The target is the archaeal large ribosomal subunit protein uL5.

Target sequence: MESNQNPMRRIEVDKVVINMGVGESGEKLAKAEKLLAEPAIAGQKPIKIAAKRTIQPFGIKRGEAIACKVTLRGARAHDFLTRVFKIQNKLYMSQFDTSGNFSFGIAEHTDFGIRYDPNVGIFGMDVSVSLKRPGYRIKERRIQRKKVPARHRLTRDECIAFLEKEYGVEVVAE

Starting binder: DDREEELYDLIFMMRFFLRMMRNMLRQMKYSDGGNRKYYYKKYRKYRKFFRKAMRYFLKVLLQ

Here is the predicted structure of the unmutated complex.
């Protein structure tokens, strides 16, 4: 039914950013890094975020890692979202910003099916999702300079409709 | 004097801890029994980290 939909207005996932091990250092952060790399979660080697300044209450020196992060794009982002929305099939309106981007926390990495290991413990993670329209870069300006492509920001309602259609997630008004 | 950049790490950490706290509260709201107590314990952990980061953030900000 939507076969002739304008491709410049189609929504897709721009990126998924996953942060883990925030405020941890040393061996514990290394364990978080290994977990985040697991195929069940990211399937991609994370990078470490280095402290720009010593953070005394956490015992972190300038230049030491304070977290690990992975940014997923394309198929990897889609595959991750498919898995995570089977675990957490509801989102809440309060989790979206005005541009339709959203974020949520996962309490336990074991929700992805990773066997609990007492030596590793339990890590939570923060997932931030950015959406975009793919057509804004595919089609260079081929028209007169006064014609401006709509630089609409995605609306929250558009993003919710996309997520419900693409991933079957339920967005609750509360 | 570039305090804003020096505070960047703390803002990043506080945002993470705050988001996790909100998630734990939400999970408590829809849980009962042992699951509710579990999420409360997690919430307190992140709250402790958030308060620690916030105290230090304010200390740096007000120098």
């Amino acid at each position: 039914m939507e076969s002739n939909q304008n491709p410049m207005r189609r929504i897709e996932v721009d990126k998924v950013v996953i942060n883990m091990g925030v405020g941890e250092s040393g061996e514990k952060l290394a364990k978080a890094e290994k977990l985040l790399a697991e195929p069940a979660i990211a399937g991609q080697k994370p990078i470490k975020i280095a402290a720009k300044r010593t953070i005394q209450p956490f015992g972190i020196k300038r230049g030491e890692a304070i977290a690990c992060k992975v940014t997923l794009r394309g198929a990897r982002a889609h595959d991750f979202l498919t898995r995570v929305f089977k675990i957490q099939n509801k989102l809440y309106m309060s989790q979206f910003d005005t541009s339709g981007n959203f974020s949520f926390g996962i309490a336990e990495h074991t929700d992805f099916g990773i066997r609990y290991d007492p030596n590793v413990g339990i890590f939570g993670m923060d997932v931030s999702v950015s959406l975009k329209r793919p057509g804004y870069r595919i089609k260079e300006r081929r028209i007169q300079r006064k014609k401006v492509p709509a630089r609409h920001r995605l609306t929250r309602d558009e993003c919710i409709a996309f997520l419900e259609k693409e991933y079957g997630v339920e967005v609750v008004a509360e | 004097d570039d305090r804003e950049e020096e505070l960047y790490d703390l803002i990043f950490m506080m945002r993470f801890f705050l988001r996790m706290m909100r998630n734990m509260l939400r999970q408590m709201k829809y849980s009962d029994g042992g699951n509710r107590k579990y999420y409360y314990k997690k919430y307190r952990k992140y709250r402790k980290f958030f308060r620690k980061a916030m105290r230090y953030f304010l200390k740096v900000l007000l120098q």

All structures and binding effects described here were computed, not measured.

## Mutant 1: K29L

Incorporating K29L sharply reduced predicted affinity. The binder's Lys29, on helix 1, had only grazed target Glu174, and the mutant could not be placed reliably. Leucine removed a charge, but so faint a contact does not explain the loss.

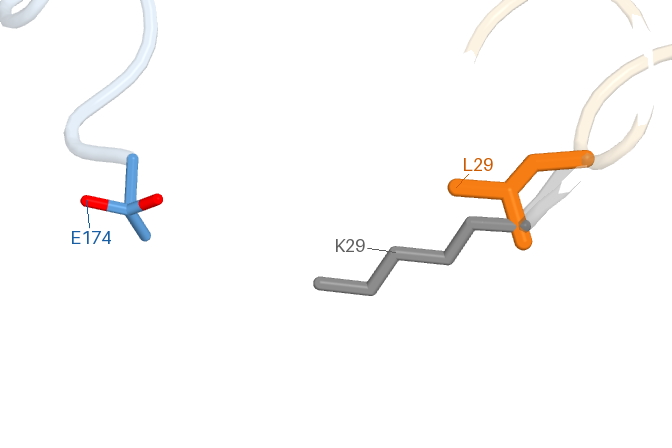
K29L near target Glu174, with the old side chain gray, the new one orange and target residues blue. Only one of the repeated predictions is pictured each time, with dashes for its possible hydrogen bonds; the text follows the consensus of the predictions, so the two can differ.

## Mutant 2: F16L

Against the parent, the F16L mutant was predicted to bind far more weakly. The binder's Phe16, midway along helix 1, had rested against target Asn19, Val22, Met125 and Asp126. No dependable pose remained, suggesting that leucine could not replace the broad ring.

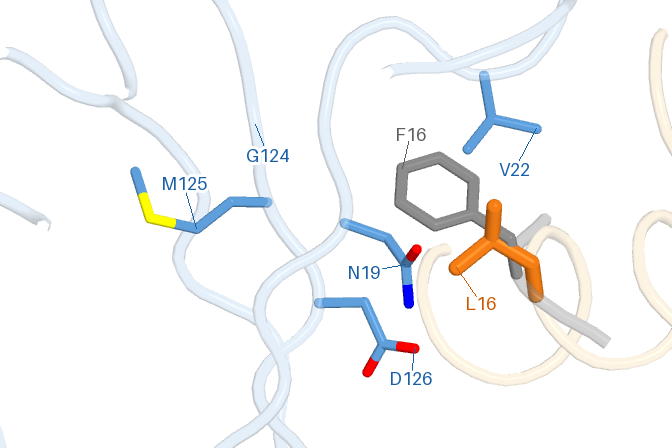
F16L, overlaid on the parent's pose, with target Asn19, Val22, Met125 and Asp126.

## Mutant 3: F12N and K52R

F12N with K52R likely made a much looser binder, with no trustworthy pose. The binder's Phe12 had covered target Asn19, Val22, Ile49, Ile66 and Ala67, a largely nonpolar patch probably ill suited to asparagine. Its Lys52, on helix 2, had hydrogen-bonded to the backbone of target Pro57 and touched Phe58. Either mutation could have been responsible.

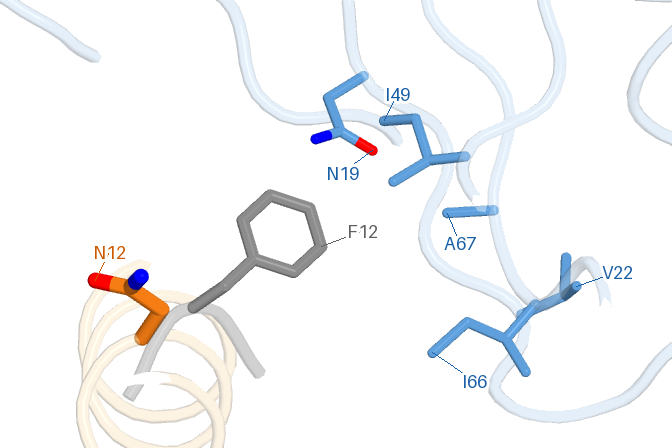
F12N with target Asn19, Val22, Ile49, Ile66 and Ala67.

## Mutant 4: E6F and F16Y

Introducing E6F and F16Y cut predicted affinity steeply and left the binding mode uncertain. The binder's Glu6 had formed a salt bridge with target Arg53, which phenylalanine cannot make. Tyrosine added a hydroxyl to the binder's ring at 16, perhaps without room or a partner for it. These effects were not separated.

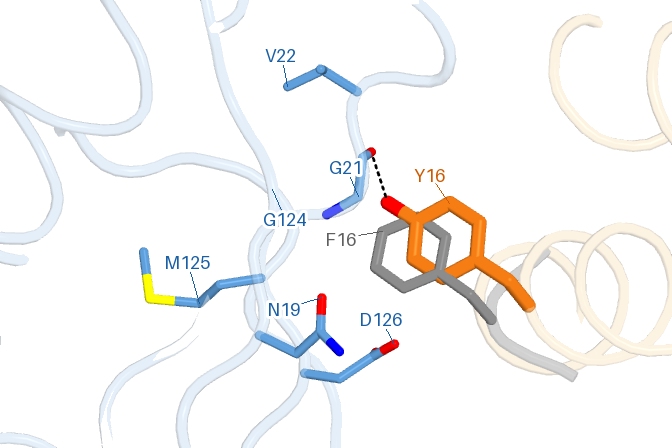
F16Y with target Asn19, Val22, Met125 and Asp126.

## Mutant 5: D9F and F12L

The D9F and F12L mutant was modelled as binding far more weakly than the parent and had no convincing placement. The binder's Asp9 had hydrogen-bonded to the backbone of target Lys52 and Arg53. A phenylalanine side chain cannot do this, while leucine at binder position 12 offered less nonpolar surface. Both were plausible costs.

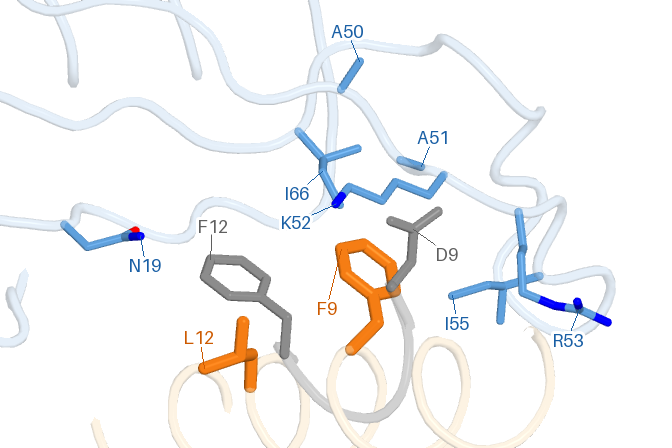
D9F and F12L with target Asn19, Lys52, Arg53 and Ile66.

## Mutant 6: E5D

E5D likely left the binder neither tighter nor looser, and was not kept. The binder's Glu5 had brushed target Lys52, whereas aspartate sat against it more consistently. Binder Asp9 also gained contact with target Ile55. Either acid seemed acceptable beside the lysine.

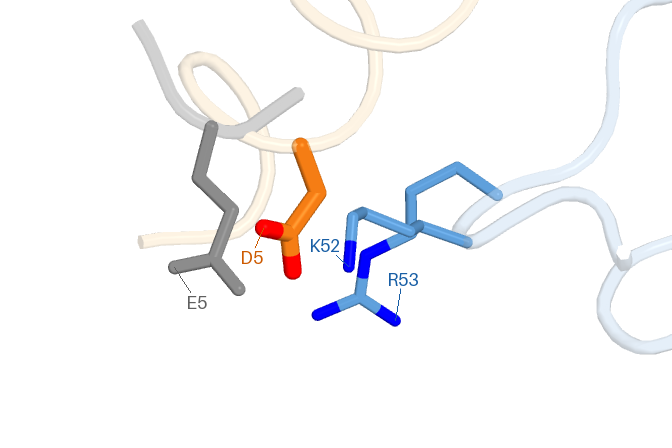
E5D with target Lys52 and Arg53, the parent overlaid on the new pose.

## Mutant 7: D9E and R19G

Incorporating D9E and R19G greatly lowered predicted affinity, and no reliable complex emerged. Glutamate lengthened the binder's side chain at 9 while keeping its charge. Glycine removed binder Arg19's salt bridge to target Asp126 and hydrogen bond to Ser103, and may have weakened helix 1. Neither mutation was tested alone.

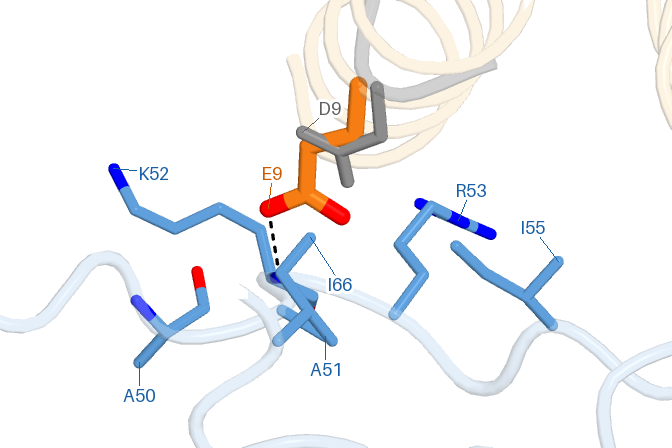
D9E with target Ala50, Ala51, Lys52 and Arg53.

## Mutant 8: V60Y

Compared with the parent, V60Y was expected to bind much more weakly. The binder's Val60, near the end of helix 2, had made only glancing contact with target Arg53. The mutant had no well-defined pose. Tyrosine's bulk may have interfered, but the contacts gave no clear explanation.

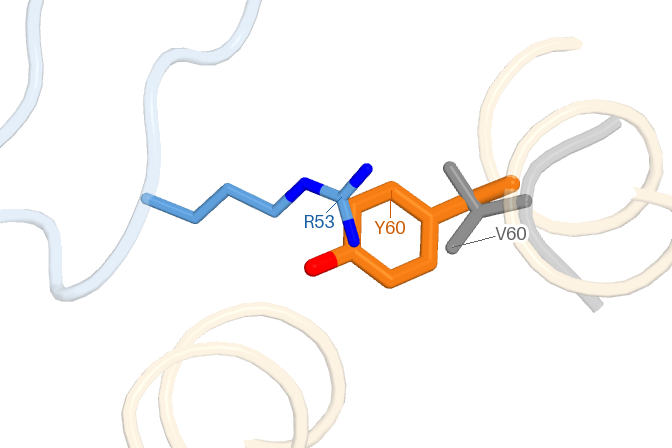
V60Y, overlaid on the parent's pose, near target Arg53.

## Mutant 9: R22E and F49L

R22E with F49L likely made a tighter binder, and this mutant became the parent. The binder's Arg22 had no steady partner, and glutamate only skimmed target Gln95. Leucine at binder position 49 touched target Phe58 less than phenylalanine had. Meanwhile, binder Met20 gained contact with target Gly105 and Met125. The benefit may have come indirectly from better seating of helix 1, and could not be assigned to either mutation.

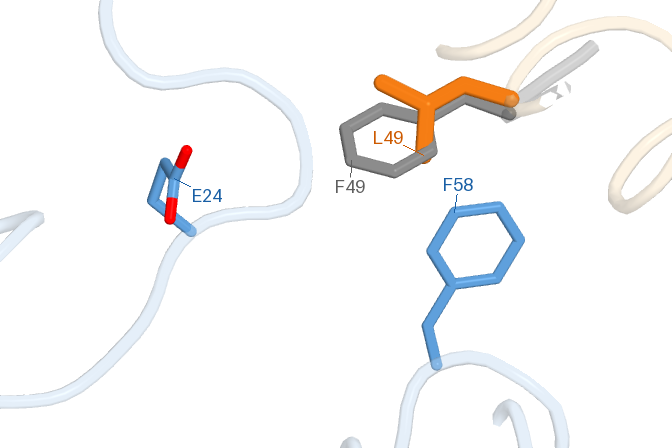
F49L with target Glu24 and Phe58.

## Mutant 10: M20F and L49Y

Adding M20F and L49Y caused a large drop in predicted affinity, with no credible pose. The binder's Met20 had lain against target Gly105, Gly124 and Met125, where a rigid ring might fit less easily than a flexible chain. Tyrosine put a hydroxyl on the binder near target Phe58. Either change might have disturbed the fit.

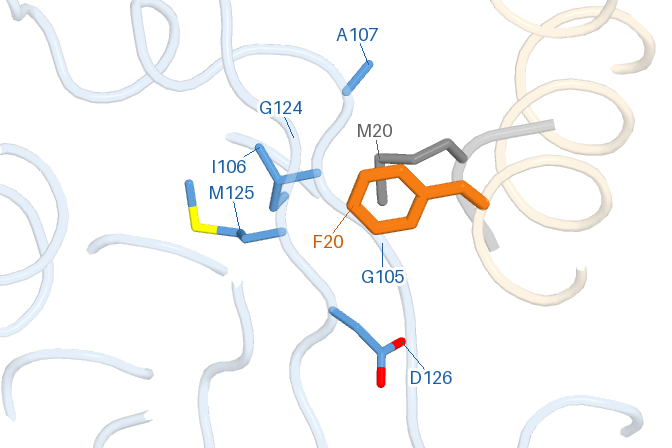
M20F with target Gly105, Gly124 and Met125.

## Mutant 11: D9Q

The D9Q mutant was predicted to bind more tightly than the parent, and replaced it. The binder's Asp9 had hydrogen-bonded to the backbone of target Lys52 and Arg53. Glutamine bonded to that of Ala50 and Lys52 instead, and traded contact with Ile55 for Ile66. Its amide can both donate and accept hydrogen bonds, which probably suited this exposed backbone. Nearby, binder Glu6 gained a salt bridge to target Arg53, while binder Asp2 switched its own from Arg53 to target Arg62.

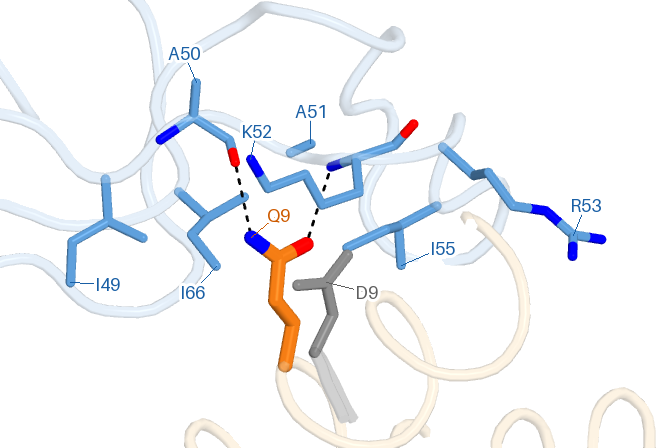
D9Q with target Ala50, Lys52, Arg53 and Ile66.

## Mutant 12: D2E and R26Y

D2E with R26Y likely made the binder far looser. At binder position 2, glutamate paired with target Arg53 rather than Arg62. Tyrosine at 26 touched target Tyr92, as arginine had. Binder Lys29 lost a salt bridge to target Glu174, while binder Asn23 gained a hydrogen bond to target Gln88. These modest exchanges did not readily explain so large a loss.

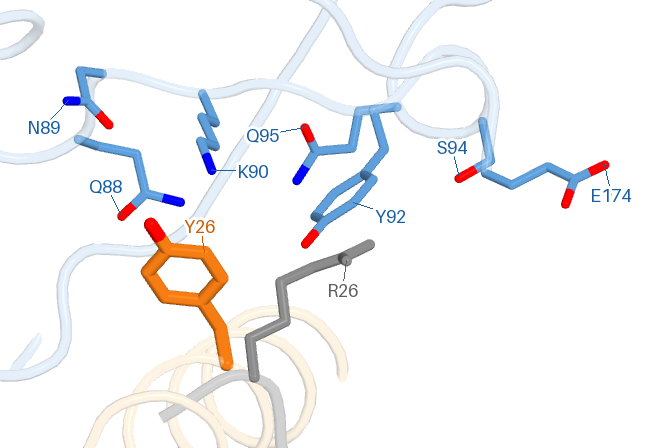
R26Y with target Gln88, Tyr92 and Glu174.

## Mutant 13: K52Y and Q63Y

Incorporating K52Y and Q63Y strongly reduced predicted affinity. The binder's Lys52 had engaged target Pro57 and Phe58, and its terminal Gln63 had grazed target Arg53. Neither tyrosine found a steady partner, the binder shifted, and its Asp2 lost hold of target Arg53 and Arg62. Losing the lysine's hydrogen bond to the Pro57 backbone was a plausible, though unisolated, cause.

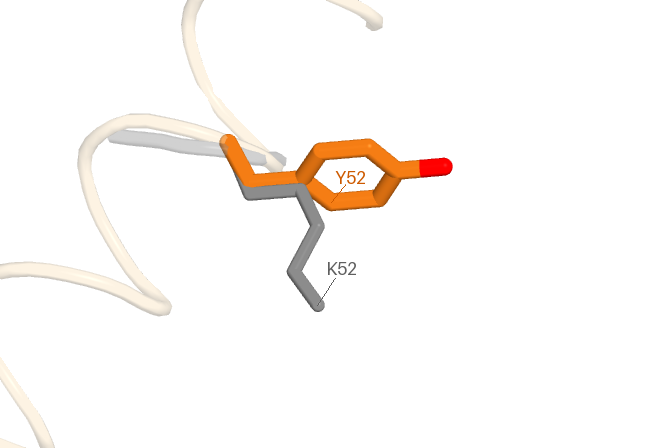
K52Y, the parent overlaid on the new pose, with no target residue close enough to draw.

## Mutant 14: N23A and Y30R

The N23A and Y30R mutant was computed to bind more tightly, and became the parent. Alanine gave up binder Asn23's hydrogen bond to the backbone of target Gly105 and settled against Ala107 and Glu108. Binder Tyr30 had lacked a steady partner, whereas arginine formed a salt bridge with target Glu108. The pose shifted, bringing binder Leu10, Met13 and Arg15 against target Ile55, Gly23 and Asp126 respectively, while binder Phe12 left target Val22 and Ile49. The smaller side chain and the new charge pair may both have helped.

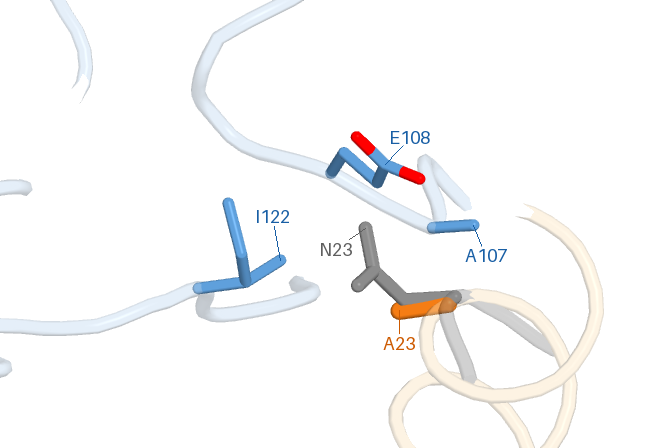
N23A with target Ala107, Glu108 and Ile122, the parent overlaid on the new pose.

## Mutant 15: F16M and F17Y

F16M with F17Y likely made a much looser binder. The binder's Phe16 had spanned target Met20, Gly21, Val22, Lys28, Phe123 and Gly124, but methionine reached only Gly21, Val22 and Gly23. Binder Tyr17 preserved the contact with target Phe58. Together with F16L, this suggested a need for the ring at 16, although F17Y may have contributed.

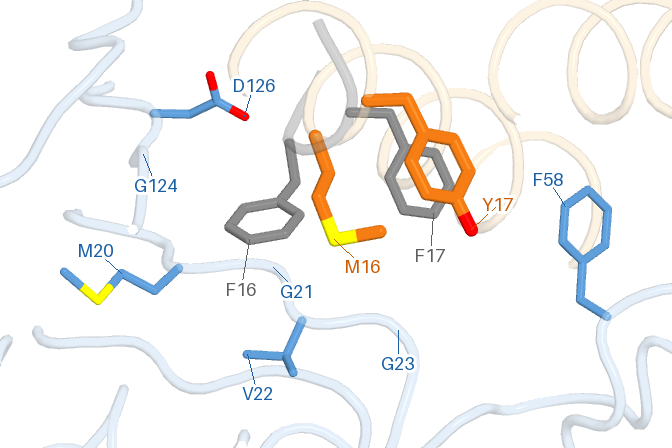
F16M and F17Y with target Gly21, Val22, Phe58 and Gly124.

## Mutant 16: R26Y and K42R

Introducing R26Y and K42R left predicted affinity about the same, so the parent stayed. The binder's Arg26 had formed salt bridges with target Glu108 and Asp111. In a shifted pose, tyrosine lay against target Gln88, Lys90 and Tyr92 instead. Unlike the lysine it replaced, binder Arg42 engaged the target, pairing with Glu108 and hydrogen-bonding to the Ala107 backbone. Gains and losses may have balanced.

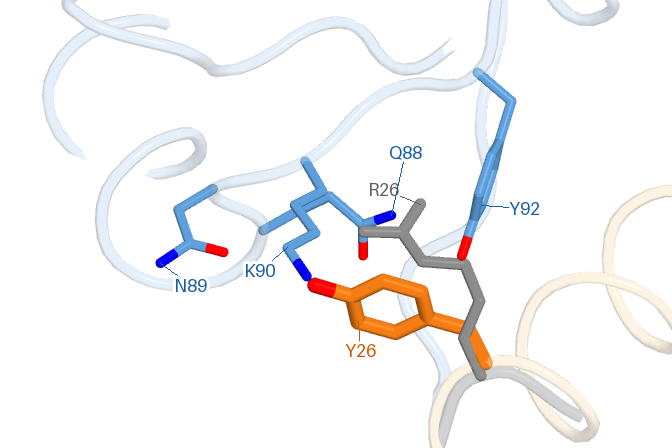
R26Y with target Gln88, Lys90 and Tyr92, the parent overlaid on the new pose.

## Mutant 17: R26Y and R51L

The R26Y and R51L mutant and the parent were predicted to bind about equally, and the parent was retained. Binder Tyr26 touched target Gln88, and neither residue at binder position 51 made steady contact. As the pose shifted, binder Phe12 regained target Val22 and Ile49. Arg26's salt bridges thus seemed dispensable even without K42R, hinting that the loss in mutant 12 reflected D2E or the different parent.

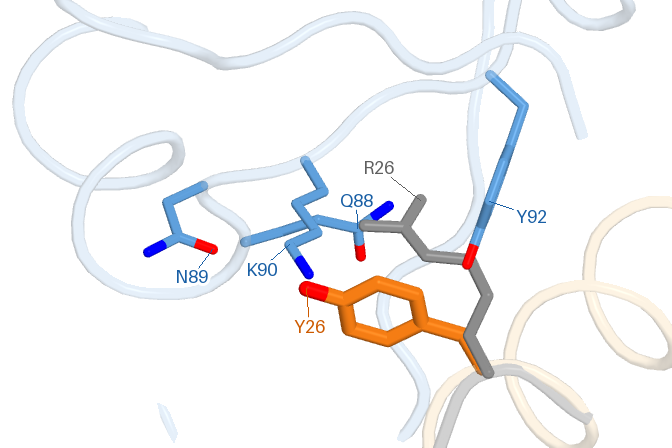
R26Y with target Gln88, Lys90 and Tyr92, the parent overlaid on the new pose.

## The resulting design

Mutant 14 was the best overall, carrying D9Q, R22E, N23A, F49L and Y30R. It was predicted to bind far better than the starting design, with a confidently modelled interface.

Final binder: DDREEELYQLIFMMRFFLRMMEAMLRQMKRSDGGNRKYYYKKYRKYRKLFRKAMRYFLKVLLQ

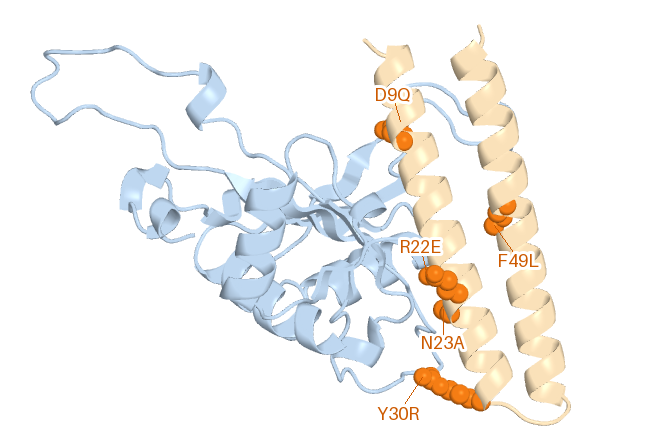
The final complex, with the target pale blue, the binder pale orange and side chains that differ from the start as orange spheres.

## What the target wants

The predictions favored a nonpolar centre on binder helix 1, built from Phe12, Met13, Phe16, Phe17 and Met20. Phe16, lying against target Gly21, Val22 and Phe123, had the strongest support, since even leucine alone was very costly. Binder Phe17, Leu49, Ala53 and Tyr56 covered the target surface formed by Ile55, Pro57 and Phe58.

Around this centre, the predictions favored matched polar groups. Glutamine at binder position 9, bonding to the backbone of target Ala50 and Lys52, was the only isolated improvement. The binder also used an acid at 6 for target Arg53, arginine at 19 for target Asp126, and lysine at 52 for the target's Pro57 backbone. A small residue at 23 together with arginine at 30 suited target Ala107 and Glu108. Binder position 5 accepted either acid, and 26 tolerated tyrosine in the final background.

The predictions argued against F16L, K29L and V60Y, the latter two despite their faint contacts. Replacing binder Phe12, Arg19, Met20 or Lys52 also looked risky, though that evidence came only from double mutants.